Designing a minibinder against a 2'-5' RNA ligase family protein

A tyrosine in a loop is the landmark of this site: the starting binder surrounds it with residues from two helices and a short strand. The target is a 2'-5' RNA ligase family protein from Bdelloidea, and the site also takes in a neighboring strand and helix.

Target sequence: MSNSITHKTALCLIPPENVWEQIQSIRSKYDKAYPRWMPHINLIYPFVPDSEFANIKIQLDSILNQRKQFEIEFNKTSFEYFKQKGNECTFHIRPKINKDVVELQQIIENFLPNYLKSTRPFEAHLTLGQTTTSRISDMLIEMKAKWKPIKFIIDRVCMISRENNPDDLFTIKNQVLLVGSEENNNNNEQLVSIEKPSLIEIRPTLTAKNYLCVIPPNEFSSRLLFLFEDTSFRPLKPFQIILAEYDGIPNESDLRLKIGSIPKFTIDFGARSICFNYSISRLFLKPTDIEPIKRLNLNNNDNLDGTLTLGELDKKDLTEVGNRFTQSWTFATNEFEVDRVYLIDSNGRFQYNFPLKSQCFS

Starting minibinder, 72 residues: SDIIGSEKYKIIAKSVIEKFKAFIKELKEKDAYVRWHDLQQKLDNIKEALKKELSKEEIKYLIKELRKIISS

In silico complex, binder last:
């Protein structure tokens, strides 16, 4: 489940093949990852299962279609390294000017679900290999002296995956094009040639049900997953508070305007929040106060109660799970900020997200 | 073994167990949730109601049986 990240996939930038020669001549000698990875700059790693790539592409297309392509340069000042445990160092090359890469990564990370967000600041880099601490200084001097500057255009973001064996090769499964203001680079044959057979998923039909919902941040959800480990609990992917149900896809622009006018708020759960539905064997959390969630009652549904659906549980484990929750939850109020709302399909796949209004800072 | 109950215990326990099974059956038939806290409170209310009728050990044994029904 993992809500749902895997080291079998990544979202990354891939240099065009016409600049690979220098990179691969170094990586083939020093990079342990050379047999499994093409040259890449990770934007998000680990990433979602590749079954989600078609859905992620649709979402990222909506925010990246209008973003301008940009240039990356690697020159001799781009070489850096960091020490690892023991005598090992990893060395890499960074974009000379990284403003555009950082902005792109931040836009993507902020748009995608919170469980994909990193706790560390983003640092764009392309790994070249590993060596020893005693050799790194001399190696970098030699590499810098021989390095011919590389410049290339980033015109897409790639979704890559490997099969189940850790030694399997990553291949490109899907892509999101950057189509900027005056530069519609439909002639980029190199990026087309990099794409291996892609998995294309057709969006559900207009009659498919879609749900507008609140989804807890990864930190909140992970605590519950840990709390219920080694039981029959089968988590929903993702945990969700359903706000509304639609037949087909509602008007995106209308929802964006309405939700964007509602200030962010916090929702809280207490020790008495855990609930069970016997008829469907399902666990829920009921918030301590439903008034904040009513701000998102766009369809005037009298039954909106802010109940967070967690998943299924065999009745035999109900006493254990109930006791764990009440004992663990009594020492702290567990809450999270609702900063956006998601539209998902009946399989839990993301269609859109809609930010709530940011607070005015003055 | 188990604690041997009085004739009074046997009559009361049968009635309480049958009513509690019906309560759980009703929960199983409704598309509604129940708070874990409310289930525990119902057990506590049964304990209090029986203090004048049954011994401490008889009540403990009966509540143990009701907890099994919760997880069935």

Every structure and binding outcome here comes from computation rather than experiment.

Residues numbered up to 72 in what follows are the binder's, and those above 270 are the target's. At the start, Ile24, Leu27, Lys28 and Val34 lie against the landmark, Tyr278. Val34 and Trp36 make backbone hydrogen bonds with Phe276 and Ile274 of the target strand, and Trp36 also meets Leu318, Thr319 and Gly322 of the target helix. Each design is compared with the baseline, the best design so far.

1. It seems that p.Lys30Ser, placed in the starting design, is favorable to predicted binding. In the loop after the binder's first helix, Lys30 only grazes target Ser279, whereas Ser30 makes a backbone hydrogen bond to it. A smaller residue may let the loop settle closer, although Val34 loses its packing with Tyr278 and Ser71 its hydrogen bond to Thr319. This design becomes the baseline.

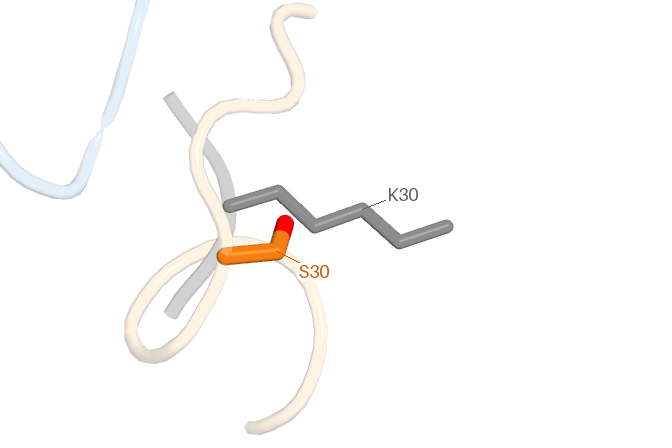
Close-up of p.Lys30Ser, with the old side chain gray and the new one orange; target residues, blue in other close-ups, are too distant to be drawn. In every panel, a dashed line is a polar contact in that particular model; the description keeps to bonds found in a majority of the models.

2. As a result of p.Glu26Arg + p.Asp31Gly + p.Tyr33Glu, predicted affinity decreases sharply. Position 26, in the first helix, has no stable target contact either way, and Gly31 keeps the loop's backbone hydrogen bond to Asn277. On the binder strand, Tyr33 lies against Cys275, Asn277, Phe284 and Lys286; Glu33 keeps the Phe284 contact and forms a salt bridge with Lys286. Ser30 also loses its bond to Ser279, and Lys28 its contact with Lys315. Glycine may loosen the loop, but this design cannot separate the three substitutions. The baseline stands.

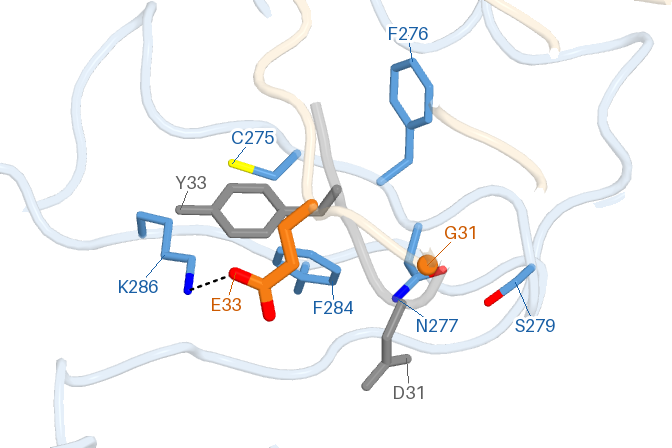
Close-up of p.Tyr33Glu + p.Asp31Gly with target Cys275, Asn277, Ser279, Phe284 and Lys286.

3. Honestly, the p.Tyr33Glu + p.His37Ser + p.Arg67Tyr mutant looks like an improvement in predicted binding. Glu33 again trades broad aromatic packing for a salt bridge with Lys286, keeping Phe284 but coming near the like charge of Asp305. Ser37, in the second helix, rests against Arg272 as histidine does. In the third helix, Tyr67 packs against Thr319, which Arg67 hardly reaches. Elsewhere, Asp31 gains a hydrogen bond to Ser279, Trp36 gains packing with Ile274, and Tyr278 regains Val34 while losing Ile24. Glu33 is evidently tolerable in this setting, though no single substitution can take the credit. All three enter the baseline.

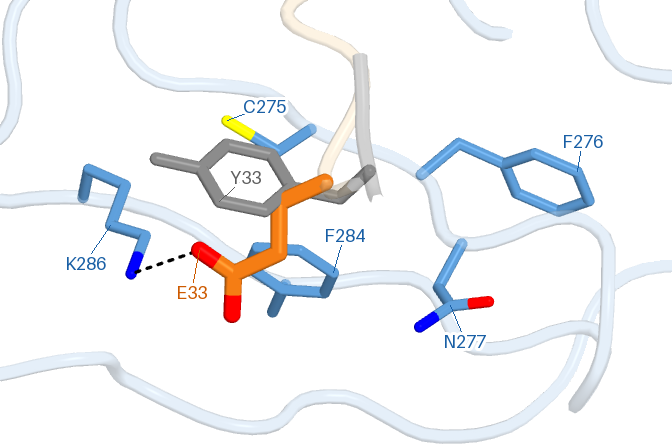
Close-up of p.Tyr33Glu with target Cys275, Phe276, Asn277, Phe284 and Lys286.

4. It seems that p.Trp36Thr, placed in the baseline, is strongly unfavorable to modelled binding. At the start of the second helix, Trp36 spans Ile274, Leu318, Thr319 and Gly322, and hydrogen bonds to the Gly322 backbone. Threonine keeps the backbone pairing with Ile274 and still touches Ile274 and Gly322, but loses the rest. Ile70 also leaves Leu318, and a new salt bridge between Asp38 and Arg272 does not rescue the design. Because glycine has no side chain, Gly322 probably leaves a hollow that a large ring fills and threonine cannot. The substitution is dropped.

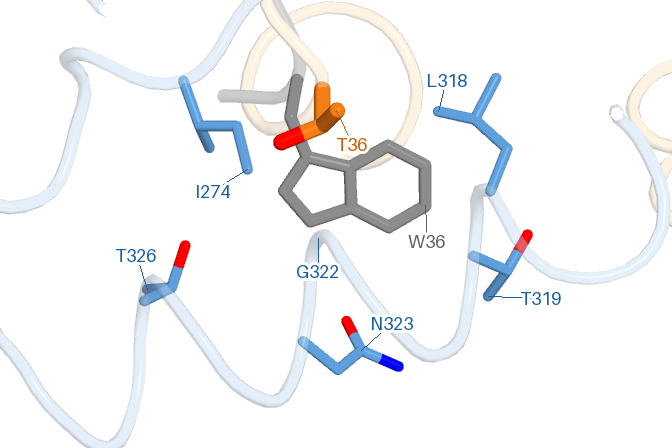
Close-up of p.Trp36Thr with target Ile274, Leu318, Thr319 and Gly322.

5. As a result of p.Ser72Glu, predicted affinity holds about level. The binder's last residue only brushes target Lys315, whether serine or glutamate. An opposite charge nearby does not guarantee a salt bridge, perhaps because a chain end is mobile. The baseline keeps Ser72.

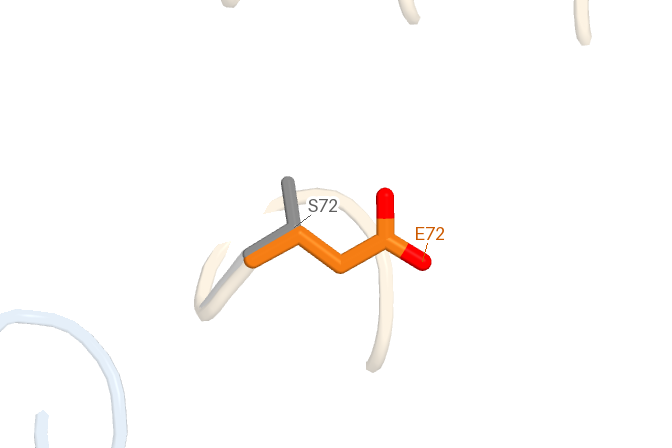
Close-up of p.Ser72Glu, with no target residue near enough to be drawn.

6. Honestly, the p.Lys28Glu + p.Ala32Val + p.Trp36Phe mutant looks like a wash in the predictions. Glu28, in the first helix, stays against Tyr278 and forms a salt bridge with Lys315. Val32, like alanine, only skims the target from its loop. Phe36 keeps the backbone pairing and the packing with Leu318, Thr319 and Gly322; it gives up the Ile274 packing and the Gly322 hydrogen bond, but reaches Asn323. This suggests that another aromatic ring can serve here, although gains and losses may be cancelling. None of the three is carried forward.

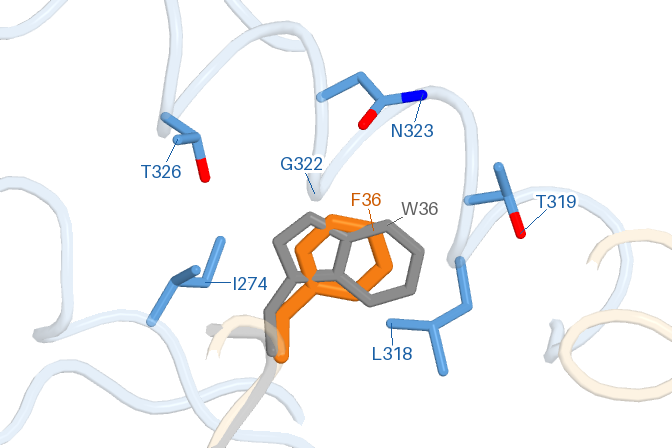
Close-up of p.Trp36Phe with target Ile274, Leu318, Thr319, Gly322 and Asn323.

7. It seems that p.Arg35Leu + p.Trp36Asn + p.Ile70Phe is highly unfavorable to predicted binding. In the baseline, Arg35 on the strand hydrogen bonds to the Arg272 backbone and lies against Cys275, while Ile70 in the third helix touches Leu318 and makes a backbone hydrogen bond to Tyr278. The variant cannot be placed reliably on the target, so its contacts are unknown. Losing the ring at 36 is a plausible cause, given design 4, but the other substitutions may contribute. The baseline is unchanged.

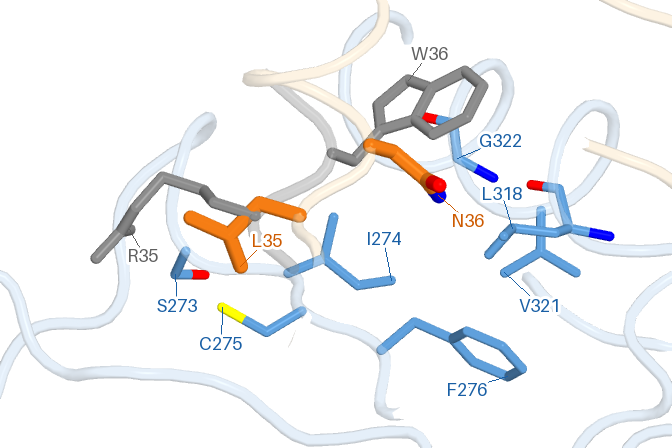
Close-up of p.Trp36Asn + p.Arg35Leu, laid onto the baseline pose, with target Ser273, Ile274, Cys275, Leu318 and Gly322.

8. As a result of p.Glu26Arg, computed affinity stays about the same. Neither side chain makes lasting contact with the target, which probably explains why reversing the charge matters so little. With Glu33 tolerated in design 3, suspicion for the loss in design 2 now falls on Gly31, although that substitution is not tested alone. Glu26 stays.

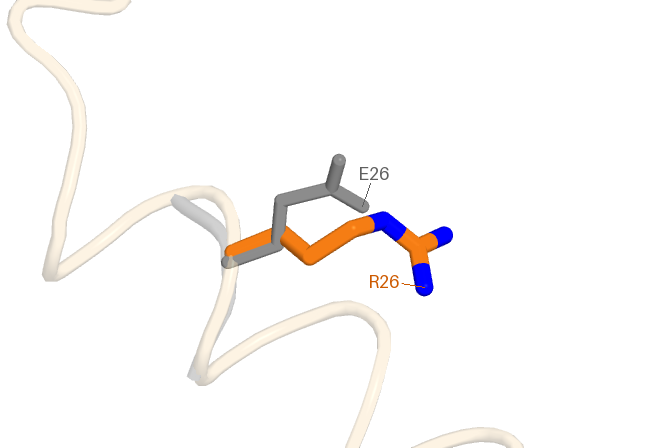
Close-up of p.Glu26Arg, with no target residue near enough to be drawn.

9. Honestly, the p.Trp36Asp + p.Gln40His + p.Ser71Arg mutant looks like a long step backward for predicted binding. All three positions face the target helix in the baseline: Trp36 covers it, Gln40 in the second helix hydrogen bonds to Asn323, and Ser71 in the third bonds to Lys315 and Thr319 while touching Lys316. No trustworthy arrangement emerges for the variant. Burying a carboxylate in place of a ring is likely costly, and the bulkier residues at 40 and 71 may disturb hydrogen bonds. The design is set aside.

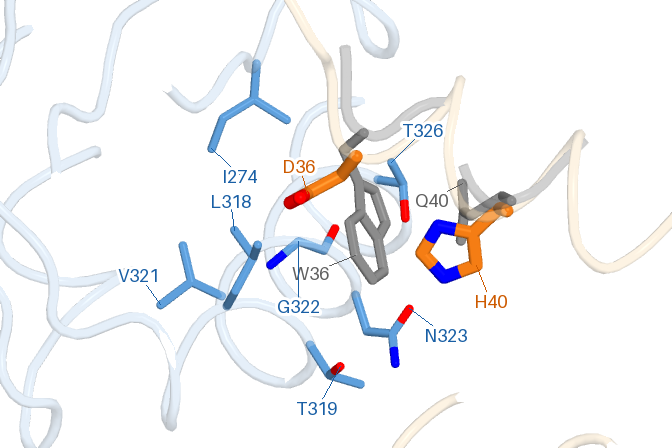
Close-up of p.Trp36Asp + p.Gln40His, laid onto the baseline pose, with target Ile274, Leu318, Gly322, Asn323 and Thr326.

10. It seems that p.Ser37Tyr, placed in the baseline, is inconsequential for modelled binding. Tyrosine lies against target Arg272, as serine does, and adds a hydrogen bond to it. Such a bond may bring little if it merely replaces bonds to water. Ser37 is retained.

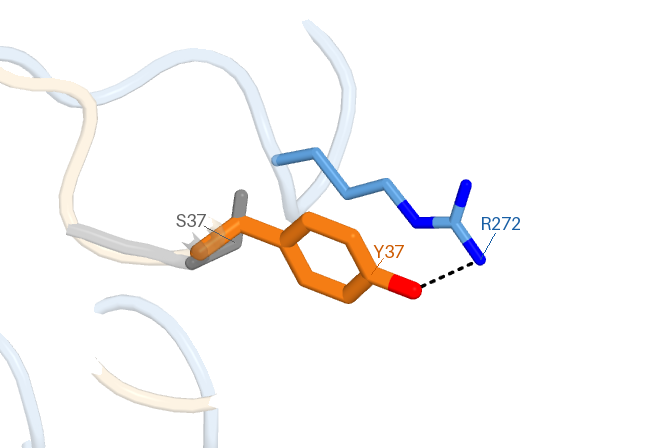
Close-up of p.Ser37Tyr with target Arg272.

11. As a result of p.Leu27Phe + p.Ser30Leu + p.Ser37Glu, predicted affinity decreases greatly. Phe27 keeps the first helix against Tyr278, Leu30 loses serine's faint contact with Asn277 and Ser279, and Glu37 adds a salt bridge to its packing with Arg272. Binder Lys28 now sits near the like charge of Lys315. These contacts do not readily explain so large a loss; extra bulk at 27 or 30 is one possibility. The baseline stands.

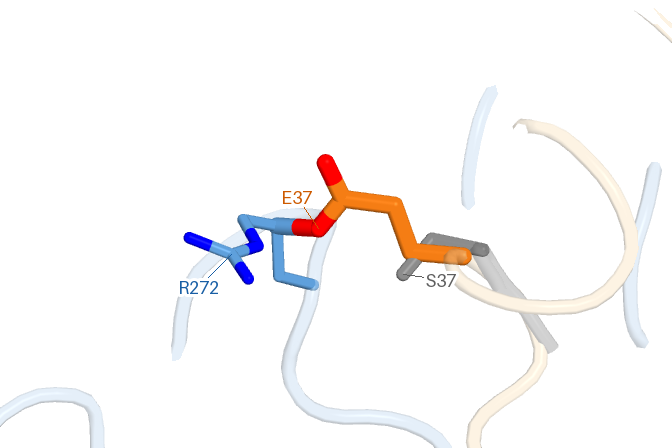
Close-up of p.Ser37Glu with target Arg272.

12. Honestly, the p.Leu27Ile + p.Asp31Val + p.Val34Glu mutant looks like a major step backward in the predictions. In the baseline, Leu27 and Val34 touch Tyr278, Val34 pairs with the Phe276 backbone, and Asp31 hydrogen bonds to Asn277 and Ser279. The variant's position is too uncertain for contacts to be read. Valine at 31 cannot make side-chain hydrogen bonds, and glutamate at 34 replaces a nonpolar, strand-favoring residue with a charge; either could be responsible. Nothing is carried forward.

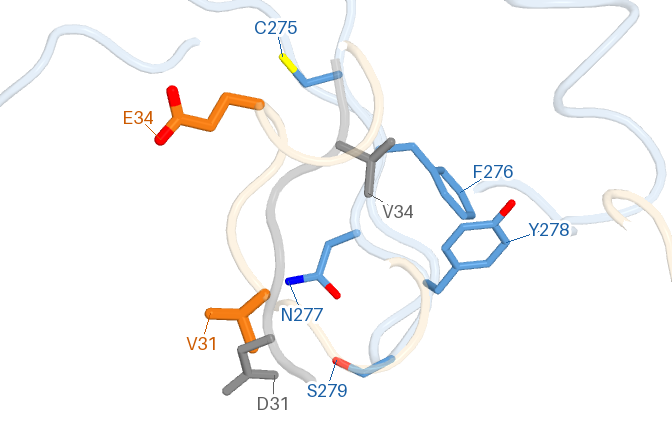
Close-up of p.Val34Glu + p.Asp31Val, laid onto the baseline pose, with target Phe276, Asn277, Tyr278 and Ser279.

13. It seems that p.Leu27Ile + p.Trp36Phe + p.Lys47Arg is favorable to predicted binding. Ile27 keeps the contact with Tyr278, and Phe36 sits as in design 6, exchanging the Ile274 packing and Gly322 hydrogen bond for contact with Asn323. Position 47, in the second helix, has no lasting target contact either way. Gln40 gains packing with Thr326, while Glu33 meets Asn277 and is no longer near Asp305. A subtle reseating may explain the gain, which cannot be assigned to one substitution. All three enter the baseline.

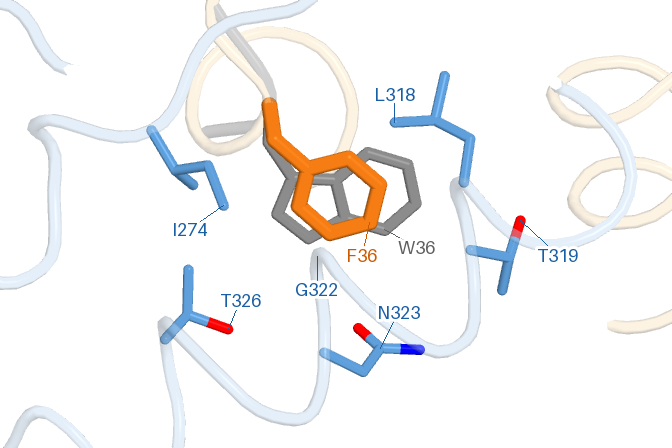
Close-up of p.Trp36Phe with target Leu318, Thr319, Gly322, Asn323 and Thr326.

14. As a result of p.Val34Lys, predicted affinity decreases steeply. Val34 pairs with the backbone of target Phe276, and with lysine there the complex is no longer modelled with confidence. Together with design 12, this suggests that a long, charged side chain of either sign suits this strand position poorly. Even a backbone contact can depend on the side chain. Val34 stays.

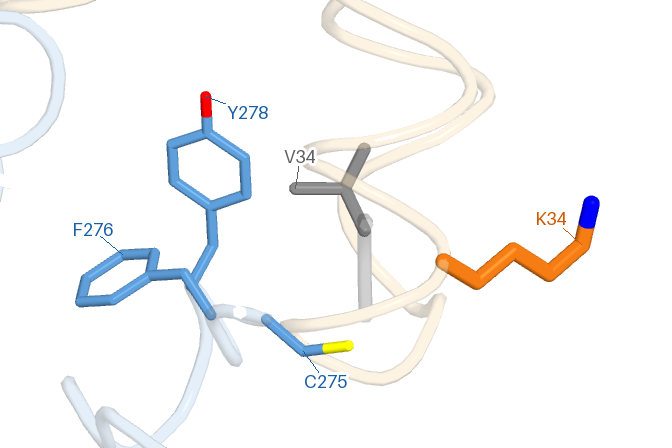
Close-up of p.Val34Lys, laid onto the baseline pose, with target Cys275, Phe276 and Tyr278.

The best overall is design 13, which has a confidently modelled interface and is predicted to bind far better than the start. It carries p.Leu27Ile + p.Lys30Ser + p.Tyr33Glu + p.Trp36Phe + p.His37Ser + p.Lys47Arg + p.Arg67Tyr.

Final sequence: SDIIGSEKYKIIAKSVIEKFKAFIKEIKESDAEVRFSDLQQKLDNIREALKKELSKEEIKYLIKELYKIISS

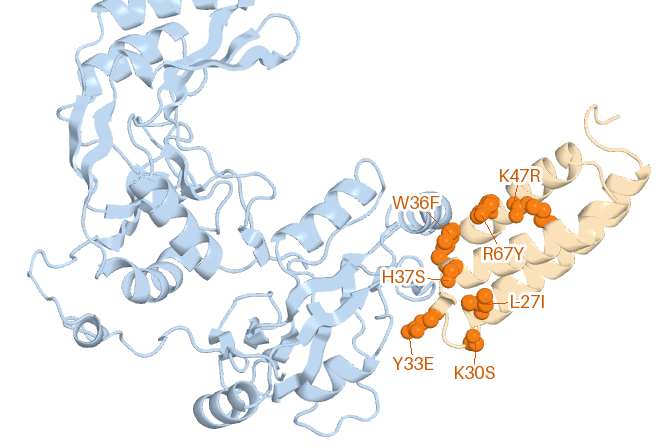
The whole final complex, with the target pale blue, the binder pale orange and the side chains that differ from the start as orange spheres.

The predictions favor a binder that pairs its backbone at 34 and 36 with target Phe276 and Ile274, with valine at 34 and an aromatic ring, phenylalanine or tryptophan, at 36 over Gly322. Around this core, the favored designs have an aliphatic residue at 27 against Tyr278, serine at 30 and aspartate at 31. The best design also has Arg35 bonding to Arg272, and Gln40, Tyr67, Ile70 and Ser71 along the target helix, though their individual contributions are untested. Positions 26, 37 and 72 accept the single substitutions tried with little effect. The predictions argue against small polar residues at 36, charge at 34 and, less certainly, replacing Asp31 or adding bulk at 27 and 30. They give no reason to count on an added salt bridge alone.